# A nanobody against BamD from Cytophagales

The target, outer membrane protein assembly factor BamD (possibly a single domain of it): MMALFISSCSNFKKIEKNEDWRVKYEAALNYYNKKDYYRAAILFEQIRPIVRGLPEGEKVEFYLAYCQYNERTYLLASNQFRVL

The starting binder, a 125-residue nanobody: QVQLVESGGGVVQPGRSLRLSCAASGSTSRIQIMGWYRQAPGKQRELVASIYIKSGSTNYADSVKGRFTISRDNSKNTMYLQMNSLKPEDTAVYYCYALSFPDPDDPDPLLDDYWGQGTQVTVSS

Structure prediction before any mutation:
């Protein structure tokens, strides 16, 4: 459990440091496909200004919006459990 | 499956106008954005104009604002690009583009994009 979590965080940090927006975009799509909207959103935000005016830019806007929507819905559900 | 067919390209003098058309067919109900991209020789393909299908909101490249207008005819699934005050810098192949939600039964949640074959626009004196 702990080793798997630590390894996942380390791999994400390596992707964040990569300056190639294409590597970040592909990783963001993979996180998105796995429903890891938190990590996907971080990477999409980083590449957003770089891909503006490209076809990937249109996709990033939709993916990022969906990630943010899901993050907001998750936070609301979490608050409901706290009140109980 | 979406098919996109462009028309209306040609050779014109600077200052003249052209109107491009893009007819969409197939599974068009999930299309969210339609738009035009262009590619000049030796350059990257770039956004010219796009329109959000539901809201009708438009987006334009700075280089074409005030000169180009994107529009749709919902009854014919046809998108248009009105290009006024054309300049030599507008010379490019223009591509119709559509972005669609995936089939709800598809396990892959990624958006689908579709491209037309391209139509040449040449602006020269």
């Amino acid at each position: 459990m702990m080793a798997l979590f630590i390894s996942s965080c380390s791999n994400f940090k390596k992707i964040e440091k990569n300056e190639d927006w294409r590597v970040k975009y592909e990783a963001a799509l993979n996180y998105y496909n796995k429903k890891d909207y938190y990590r996907a959103a971080i990477l999409f935000e980083q590449i957003r200004p770089i891909v503006r005016g490209l076809p990937e830019g249109e996709k990033v806007e939709f993916y990022l919006a969906y990630c943010q929507y899901n993050e907001r819905t998750y936070l609301l559900a979490s608050n409901q459990f706290r009140v109980l | 499956q979406v098919q996109l067919v462009e028309s209306g390209g040609g050779v014109v003098q600077p200052g003249r106008s052209l109107r491009l058309s893009c007819a969409a067919s197939g599974s068009t109900s999930r299309i969210q954005i339609m738009g035009w991209y262009r590619q000049a020789p030796g350059k990257q393909r770039e956004l010219v104009a796009s329109i959000y299908i539901k809201s009708g909101s438009t987006n334009y490249a700075d280089s074409v604002k005030g000169r180009f207008t994107i529009s749709r005819d919902n009854s014919k699934n046809t998108m248009y690009l009105q290009m006024n005050s054309l300049k030599p810098e507008d010379t490019a192949v223009y591509y119709c583009y559509a972005l669609s939600f995936p089939d709800p039964d598809d396990p892959d949640p990624l958006l689908d994009d579709y491209w037309g074959q391209g139509t040449q626009v040449t602006v020269s004196s």

The target site comprised the helical residues Tyr32, Asn33, Tyr37, Pro55, Glu58, Lys59, Phe62, Tyr63 and Tyr66, and the loop residues Lys35, Gly53 and Leu54. Numbering runs sequentially along each chain, not by an antibody scheme. Every structure and binding effect here was computed rather than measured.

Each mutant was compared with the parent sequence, the best design up to that point. The starting nanobody had no reliable modelled pose.

## CDR3 and the aromatic patch

Binding-wise, K54R+P107D+D108P was predicted to be an improvement. A defined pose emerged, with CDR3 Asp107 forming a salt bridge to target Lys35 and Pro108 resting against target Tyr32, Asn33, Lys35 and Tyr37. Arg54, in CDR2, made no lasting contact. Swapping proline and aspartate plausibly put a rigid ring beside the tyrosines and an acid near the lysine, though no mutation was isolated. This mutant became the parent sequence.

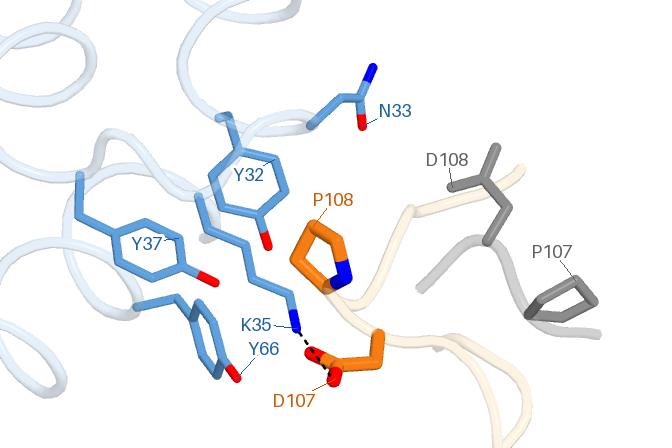
D108P and P107D by target Tyr32, Lys35 and Tyr37, the old binder overlaid on the new pose, with old side chains gray, new ones orange and target residues blue. In every panel, a dashed line is a polar contact in that particular model; a bond that most other predictions lack is treated as absent in the text.

L99F+P102N+P108R was predicted to be highly unfavorable for binding, with no dependable pose. In CDR3, Leu99 had lain against target Lys59, Pro102 against Phe62 and Pro108 among the tyrosines. Removing two prolines may have loosened the loop, and Arg108 would have brought positive charge near target Lys35.

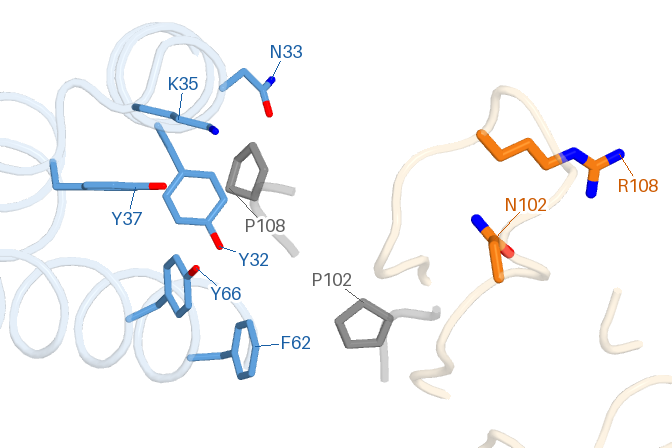
P108R and P102N overlaid on the parent pose, near target Tyr32, Lys35 and Phe62.

With S50H+P109D+L111W, predicted binding went down sharply, and the binder could not be placed reliably. Its Pro109 had contacted target Phe62 and Tyr66, with a backbone hydrogen bond to Tyr32. Leu111 had nestled against target Lys59, Phe62 and Tyr63, its backbone hydrogen-bonding to Tyr63. Aspartate likely suited this aromatic surface poorly, and tryptophan may have crowded it. CDR2 Ser50 had held no steady contact.

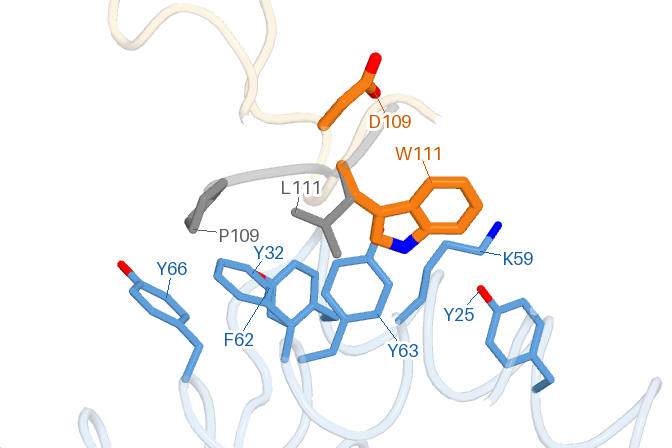
L111W and P109D overlaid on the parent pose, near target Phe62, Tyr63 and Tyr66.

The binder with Y97F+P108S+L110G was expected to bind far less avidly than the parent sequence. Its Tyr97 had only grazed target Pro55, but Leu110 had covered target Tyr32 and Tyr63. Serine and glycine offered less nonpolar surface and more flexibility than Pro108 and Leu110, which could explain why the pose became uncertain.

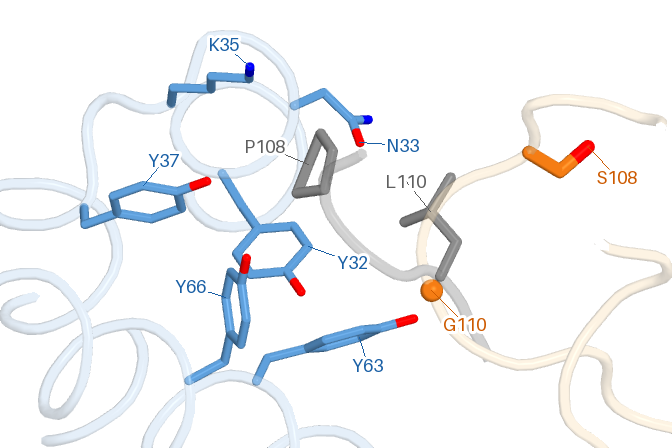
P108S and L110G overlaid on the parent pose, near target Tyr32, Tyr37 and Tyr63.

If tested, Y52A+P108H+L111Y would be expected to fall far behind the parent sequence. Alanine removed the CDR2 hydroxyl that had hydrogen-bonded to target Glu58, while aromatic rings replaced binder Pro108 and Leu111. No clear pose remained, suggesting that an aromatic surface does not necessarily welcome aromatic partners.

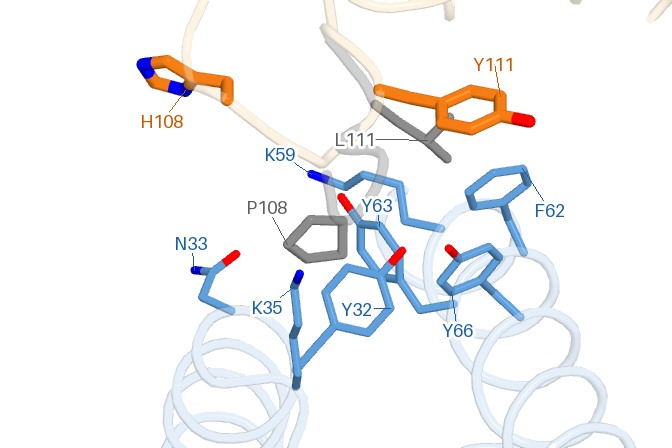
L111Y and P108H overlaid on the parent pose, near target Tyr32, Phe62 and Tyr63.

## Target Glu58 and the CDR3 core

In predicted binding, I33L+Y52R+F101L was greatly improved. Binder Arg52 made a salt bridge with target Glu58 where tyrosine had made a hydrogen bond. CDR1 Leu33 merely brushed Glu58, against which isoleucine had packed, and CDR3 position 101 had no steady contact before or after. The charge pair was an appealing explanation, but was not tested alone. All three mutations entered the parent sequence.

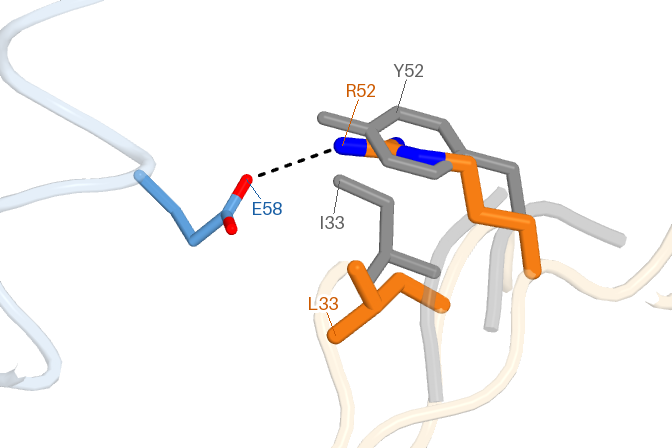
Y52R and I33L beside target Glu58.

L33V+P108Q+L111D was computed to be very unfavorable for binding and gave no trustworthy pose. Binder Leu33 had little contact to lose. Pro108, however, now also reached target Tyr66, and Leu111 lay against Lys59 and Phe62. Polar replacements probably could not reproduce that packing.

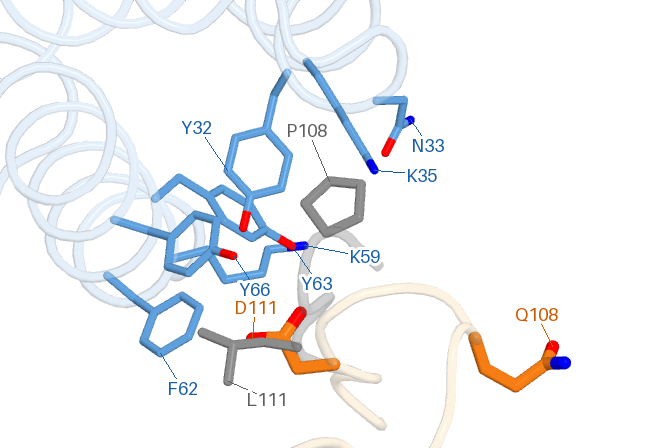
P108Q and L111D overlaid on the parent pose, near target Tyr32, Lys59 and Phe62.

For L33R+D107P+L110P, predicted binding fell steeply. Binder Arg33 might have paired with target Glu58, but no convincing pose formed. Restoring Pro107 removed the acid facing target Lys35, while Pro110 replaced the leucine on target Tyr32 and Tyr63. The resulting four consecutive prolines may also have distorted CDR3.

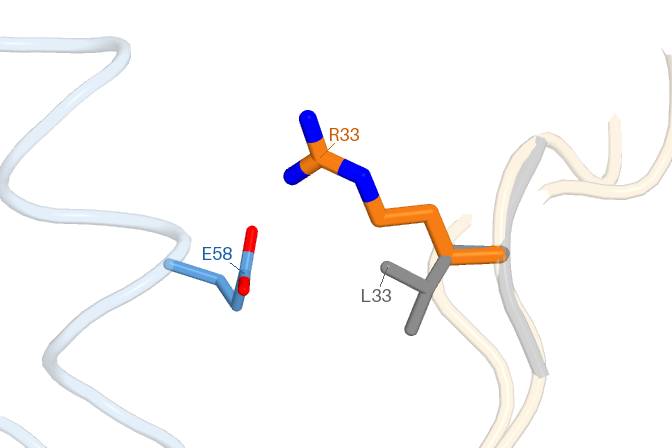
L33R overlaid on the parent pose, near target Glu58.

The binder carrying P108T+P109R+L111E was expected to hold the target much less avidly than the parent sequence. Three nonpolar CDR3 residues that had covered target Tyr32, Phe62 and Tyr66 became polar or charged, and the pose was no longer dependable. Burying those groups would likely have been costly.

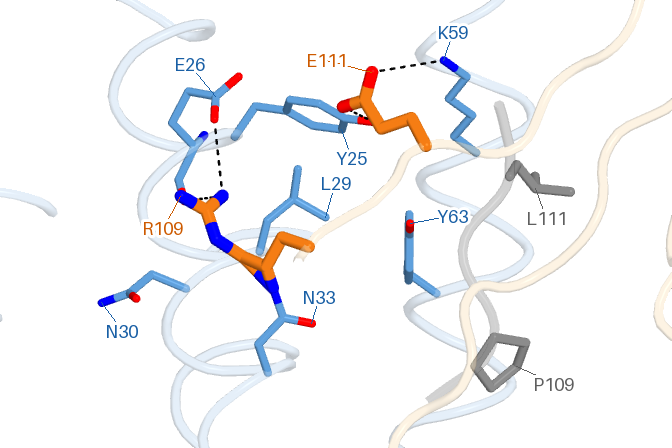
L111E and P109R with target residues including Leu29, Asn33, Lys59 and Tyr63.

If tested, L33V+P109D+L110G should trail the parent sequence by a wide predicted margin. Binder Pro109 and Leu110 had together contacted target Tyr32, Phe62, Tyr63 and Tyr66. Losing both seemed a likelier reason for the unresolved pose than trimming the lightly engaged Leu33.

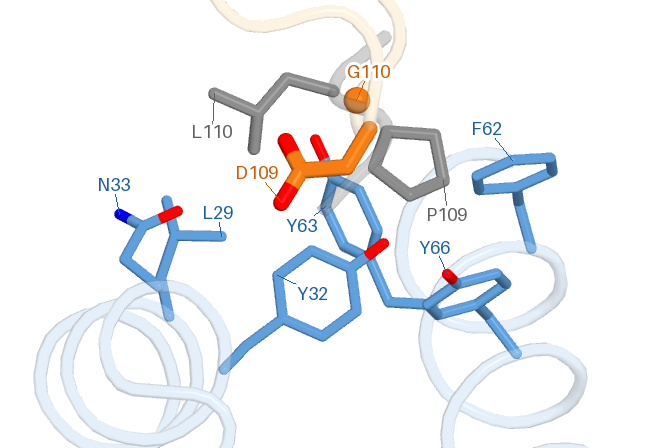
P109D and L110G overlaid on the parent pose, near target Tyr32, Phe62 and Tyr63.

## The rim and the packed center

Binding-wise, S55D+S100A+P102R was modelled as an improvement. None of the new residues, at CDR2 position 55 or CDR3 positions 100 and 102, held a steady contact, and Pro102's packing on target Phe62 was gone. Elsewhere, binder Tyr37 gained a hydrogen bond to the backbone of target Leu54, while binder Gln44 lost contact with that residue. At target Glu58, binder Ser50 gained a hydrogen bond and Leu99 gained packing, but the Arg52 salt bridge disappeared, so that pair was evidently dispensable. The mutated residues' own contacts did not explain the gain. This became the parent sequence.

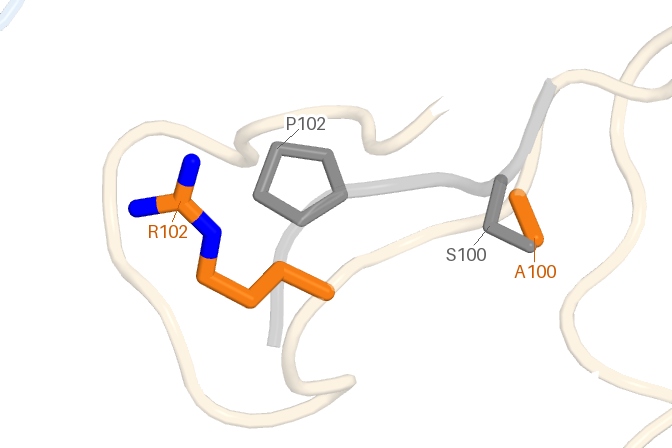
P102R and S100A, the old binder overlaid on the new pose, with no target residue close enough to draw.

L99D+P108L+P109I was predicted to be strongly unfavorable for binding, leaving the pose undefined. Binder Leu99 had lain against target Glu58 and Lys59, where aspartate risked repulsion from the glutamate. Positions 108 and 109 stayed hydrophobic, so the prolines may have contributed shape and stiffness as well as nonpolar surface.

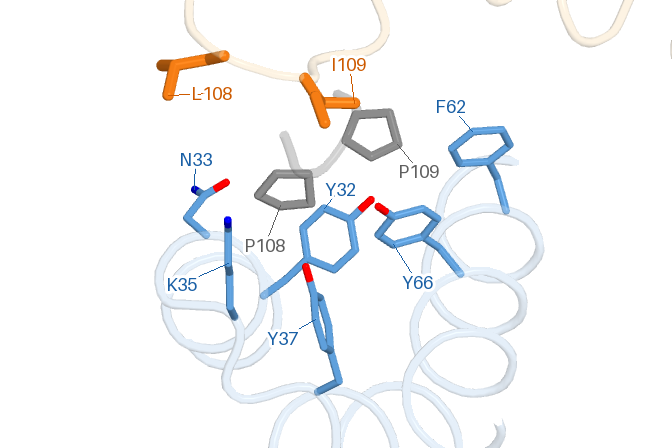
P109I and P108L overlaid on the parent pose, near target Tyr32, Phe62 and Tyr66.

With L101A+P108Y+L111G, computed binding dropped heavily and no reliable pose survived. Binder Leu101 had only skimmed target Phe62. More plausibly, tyrosine overfilled Pro108's space, or glycine left target Lys59, Phe62 and Tyr63 uncovered.

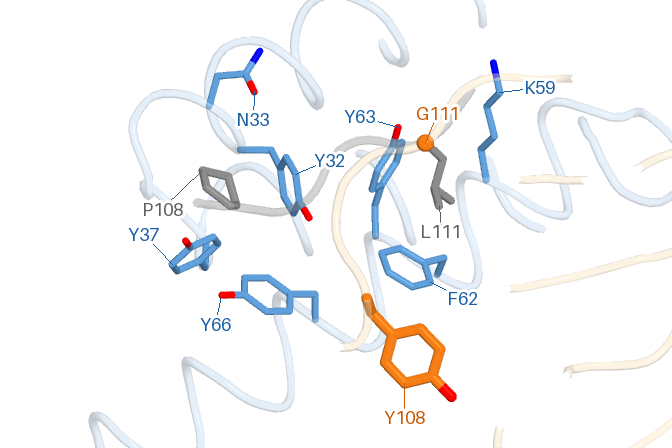
P108Y and L111G overlaid on the parent pose, near target Tyr32, Phe62 and Tyr63.

The binder with L99R+P109L+L111F was expected to bind far less avidly than the parent sequence and could not be positioned with confidence. Its Arg99 would have faced target Lys59 as well as Glu58. Leu109 and Phe111 were nonpolar but larger than their predecessors, again suggesting that fit mattered around target Phe62.

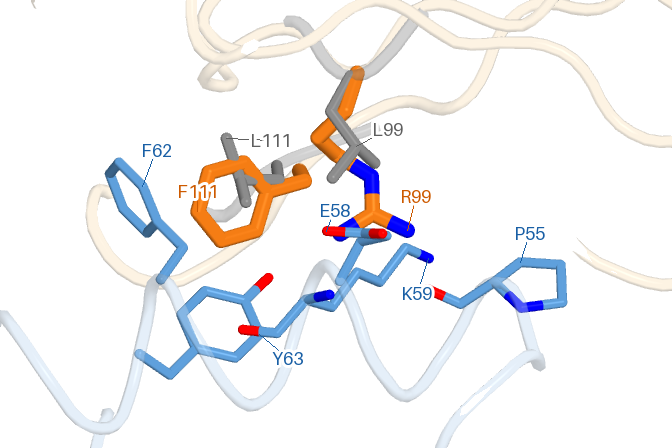
L111F and L99R overlaid on the parent pose, near target Glu58, Lys59 and Phe62.

If tested, Q32I+L110R+L111R would be predicted to finish far behind the parent sequence. CDR1 Gln32 had made only glancing contact with target Phe62. The arginines replaced both leucines on target Tyr63 and added positive charge near Lys59, a plausible reason why no settled pose appeared.

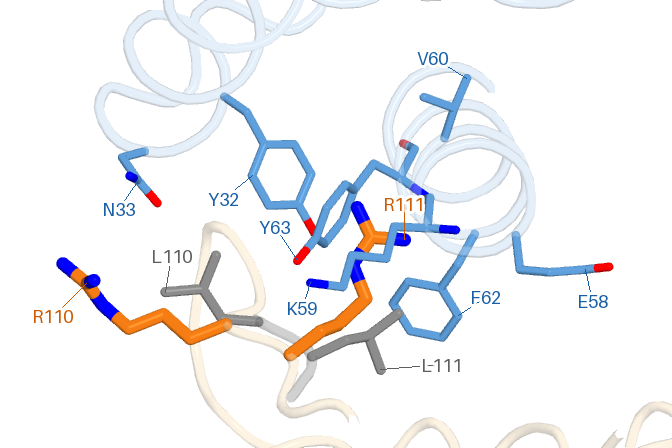
L111R and L110R overlaid on the parent pose, near target Tyr32, Lys59 and Tyr63.

In predicted binding, L33G+P108V+D113E was severely impaired, although it retained a pose. Binder Gly33 lost leucine's packing on target Glu58. Val108 kept target Tyr32 and Lys35 but no longer reached Asn33, Tyr37 or Tyr66. CDR3 Glu113 preserved aspartate's salt bridge with target Lys59, yet the longer acid came close to the like-charged target Glu56. Any of these could have contributed.

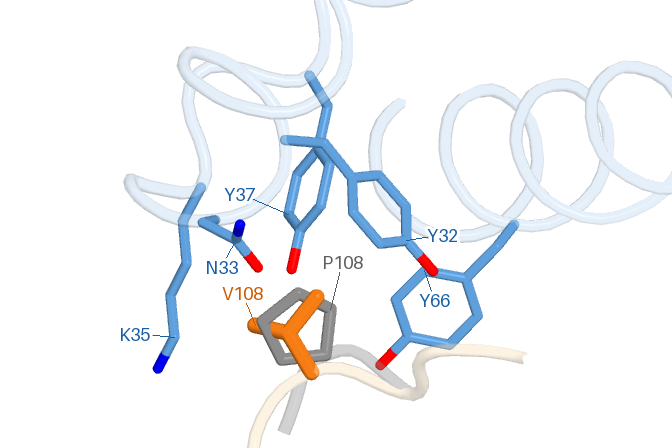
P108V beside target Tyr32, Asn33, Lys35, Tyr37 and Tyr66.

## The whole interface

The best design combined K54R+P107D+D108P, I33L+Y52R+F101L and S55D+S100A+P102R. It had a confidently modelled interface and was predicted to bind far better than the start.

Its sequence: QVQLVESGGGVVQPGRSLRLSCAASGSTSRIQLMGWYRQAPGKQRELVASIRIRDGSTNYADSVKGRFTISRDNSKNTMYLQMNSLKPEDTAVYYCYALALRDPDDDPPLLDDYWGQGTQVTVSS

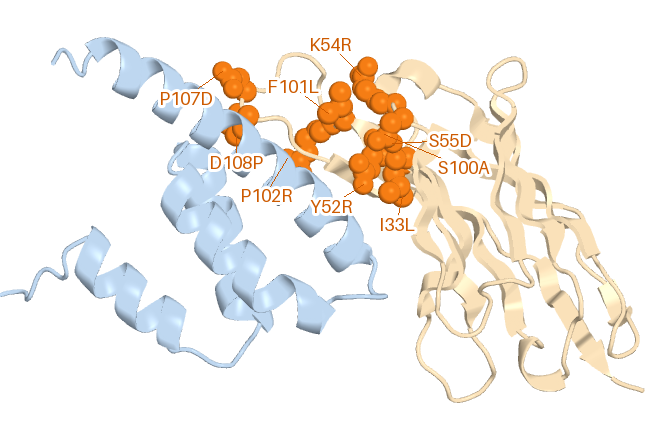
The final complex, target pale blue and binder pale orange, with side chains that differ from the start as orange spheres.

The predictions favored a compact, nonpolar CDR3 stretch, Pro108, Pro109, Leu110 and Leu111, across target Tyr32, Tyr37, Phe62, Tyr63 and Tyr66, with backbone hydrogen bonds to Tyr32 and Tyr63. Short acids flanked it, binder Asp107 pairing with target Lys35 and Asp113 with Lys59. Target Glu58 accepted a hydrogen bond from binder Ser50 and nonpolar packing from Leu33 and Leu99. Binder Tyr37, Leu47, Tyr97 and Trp115 covered the target from Gly53 to Pro55.

The predictions argued against charged, polar, aromatic or glycine replacements at binder positions 108 to 111, against other aliphatic residues in place of the two prolines, and, more tentatively, against replacing Leu99 or lengthening Asp113. Since mutations always came in threes, these preferences were inferences, firmest for the four-residue stretch as a whole.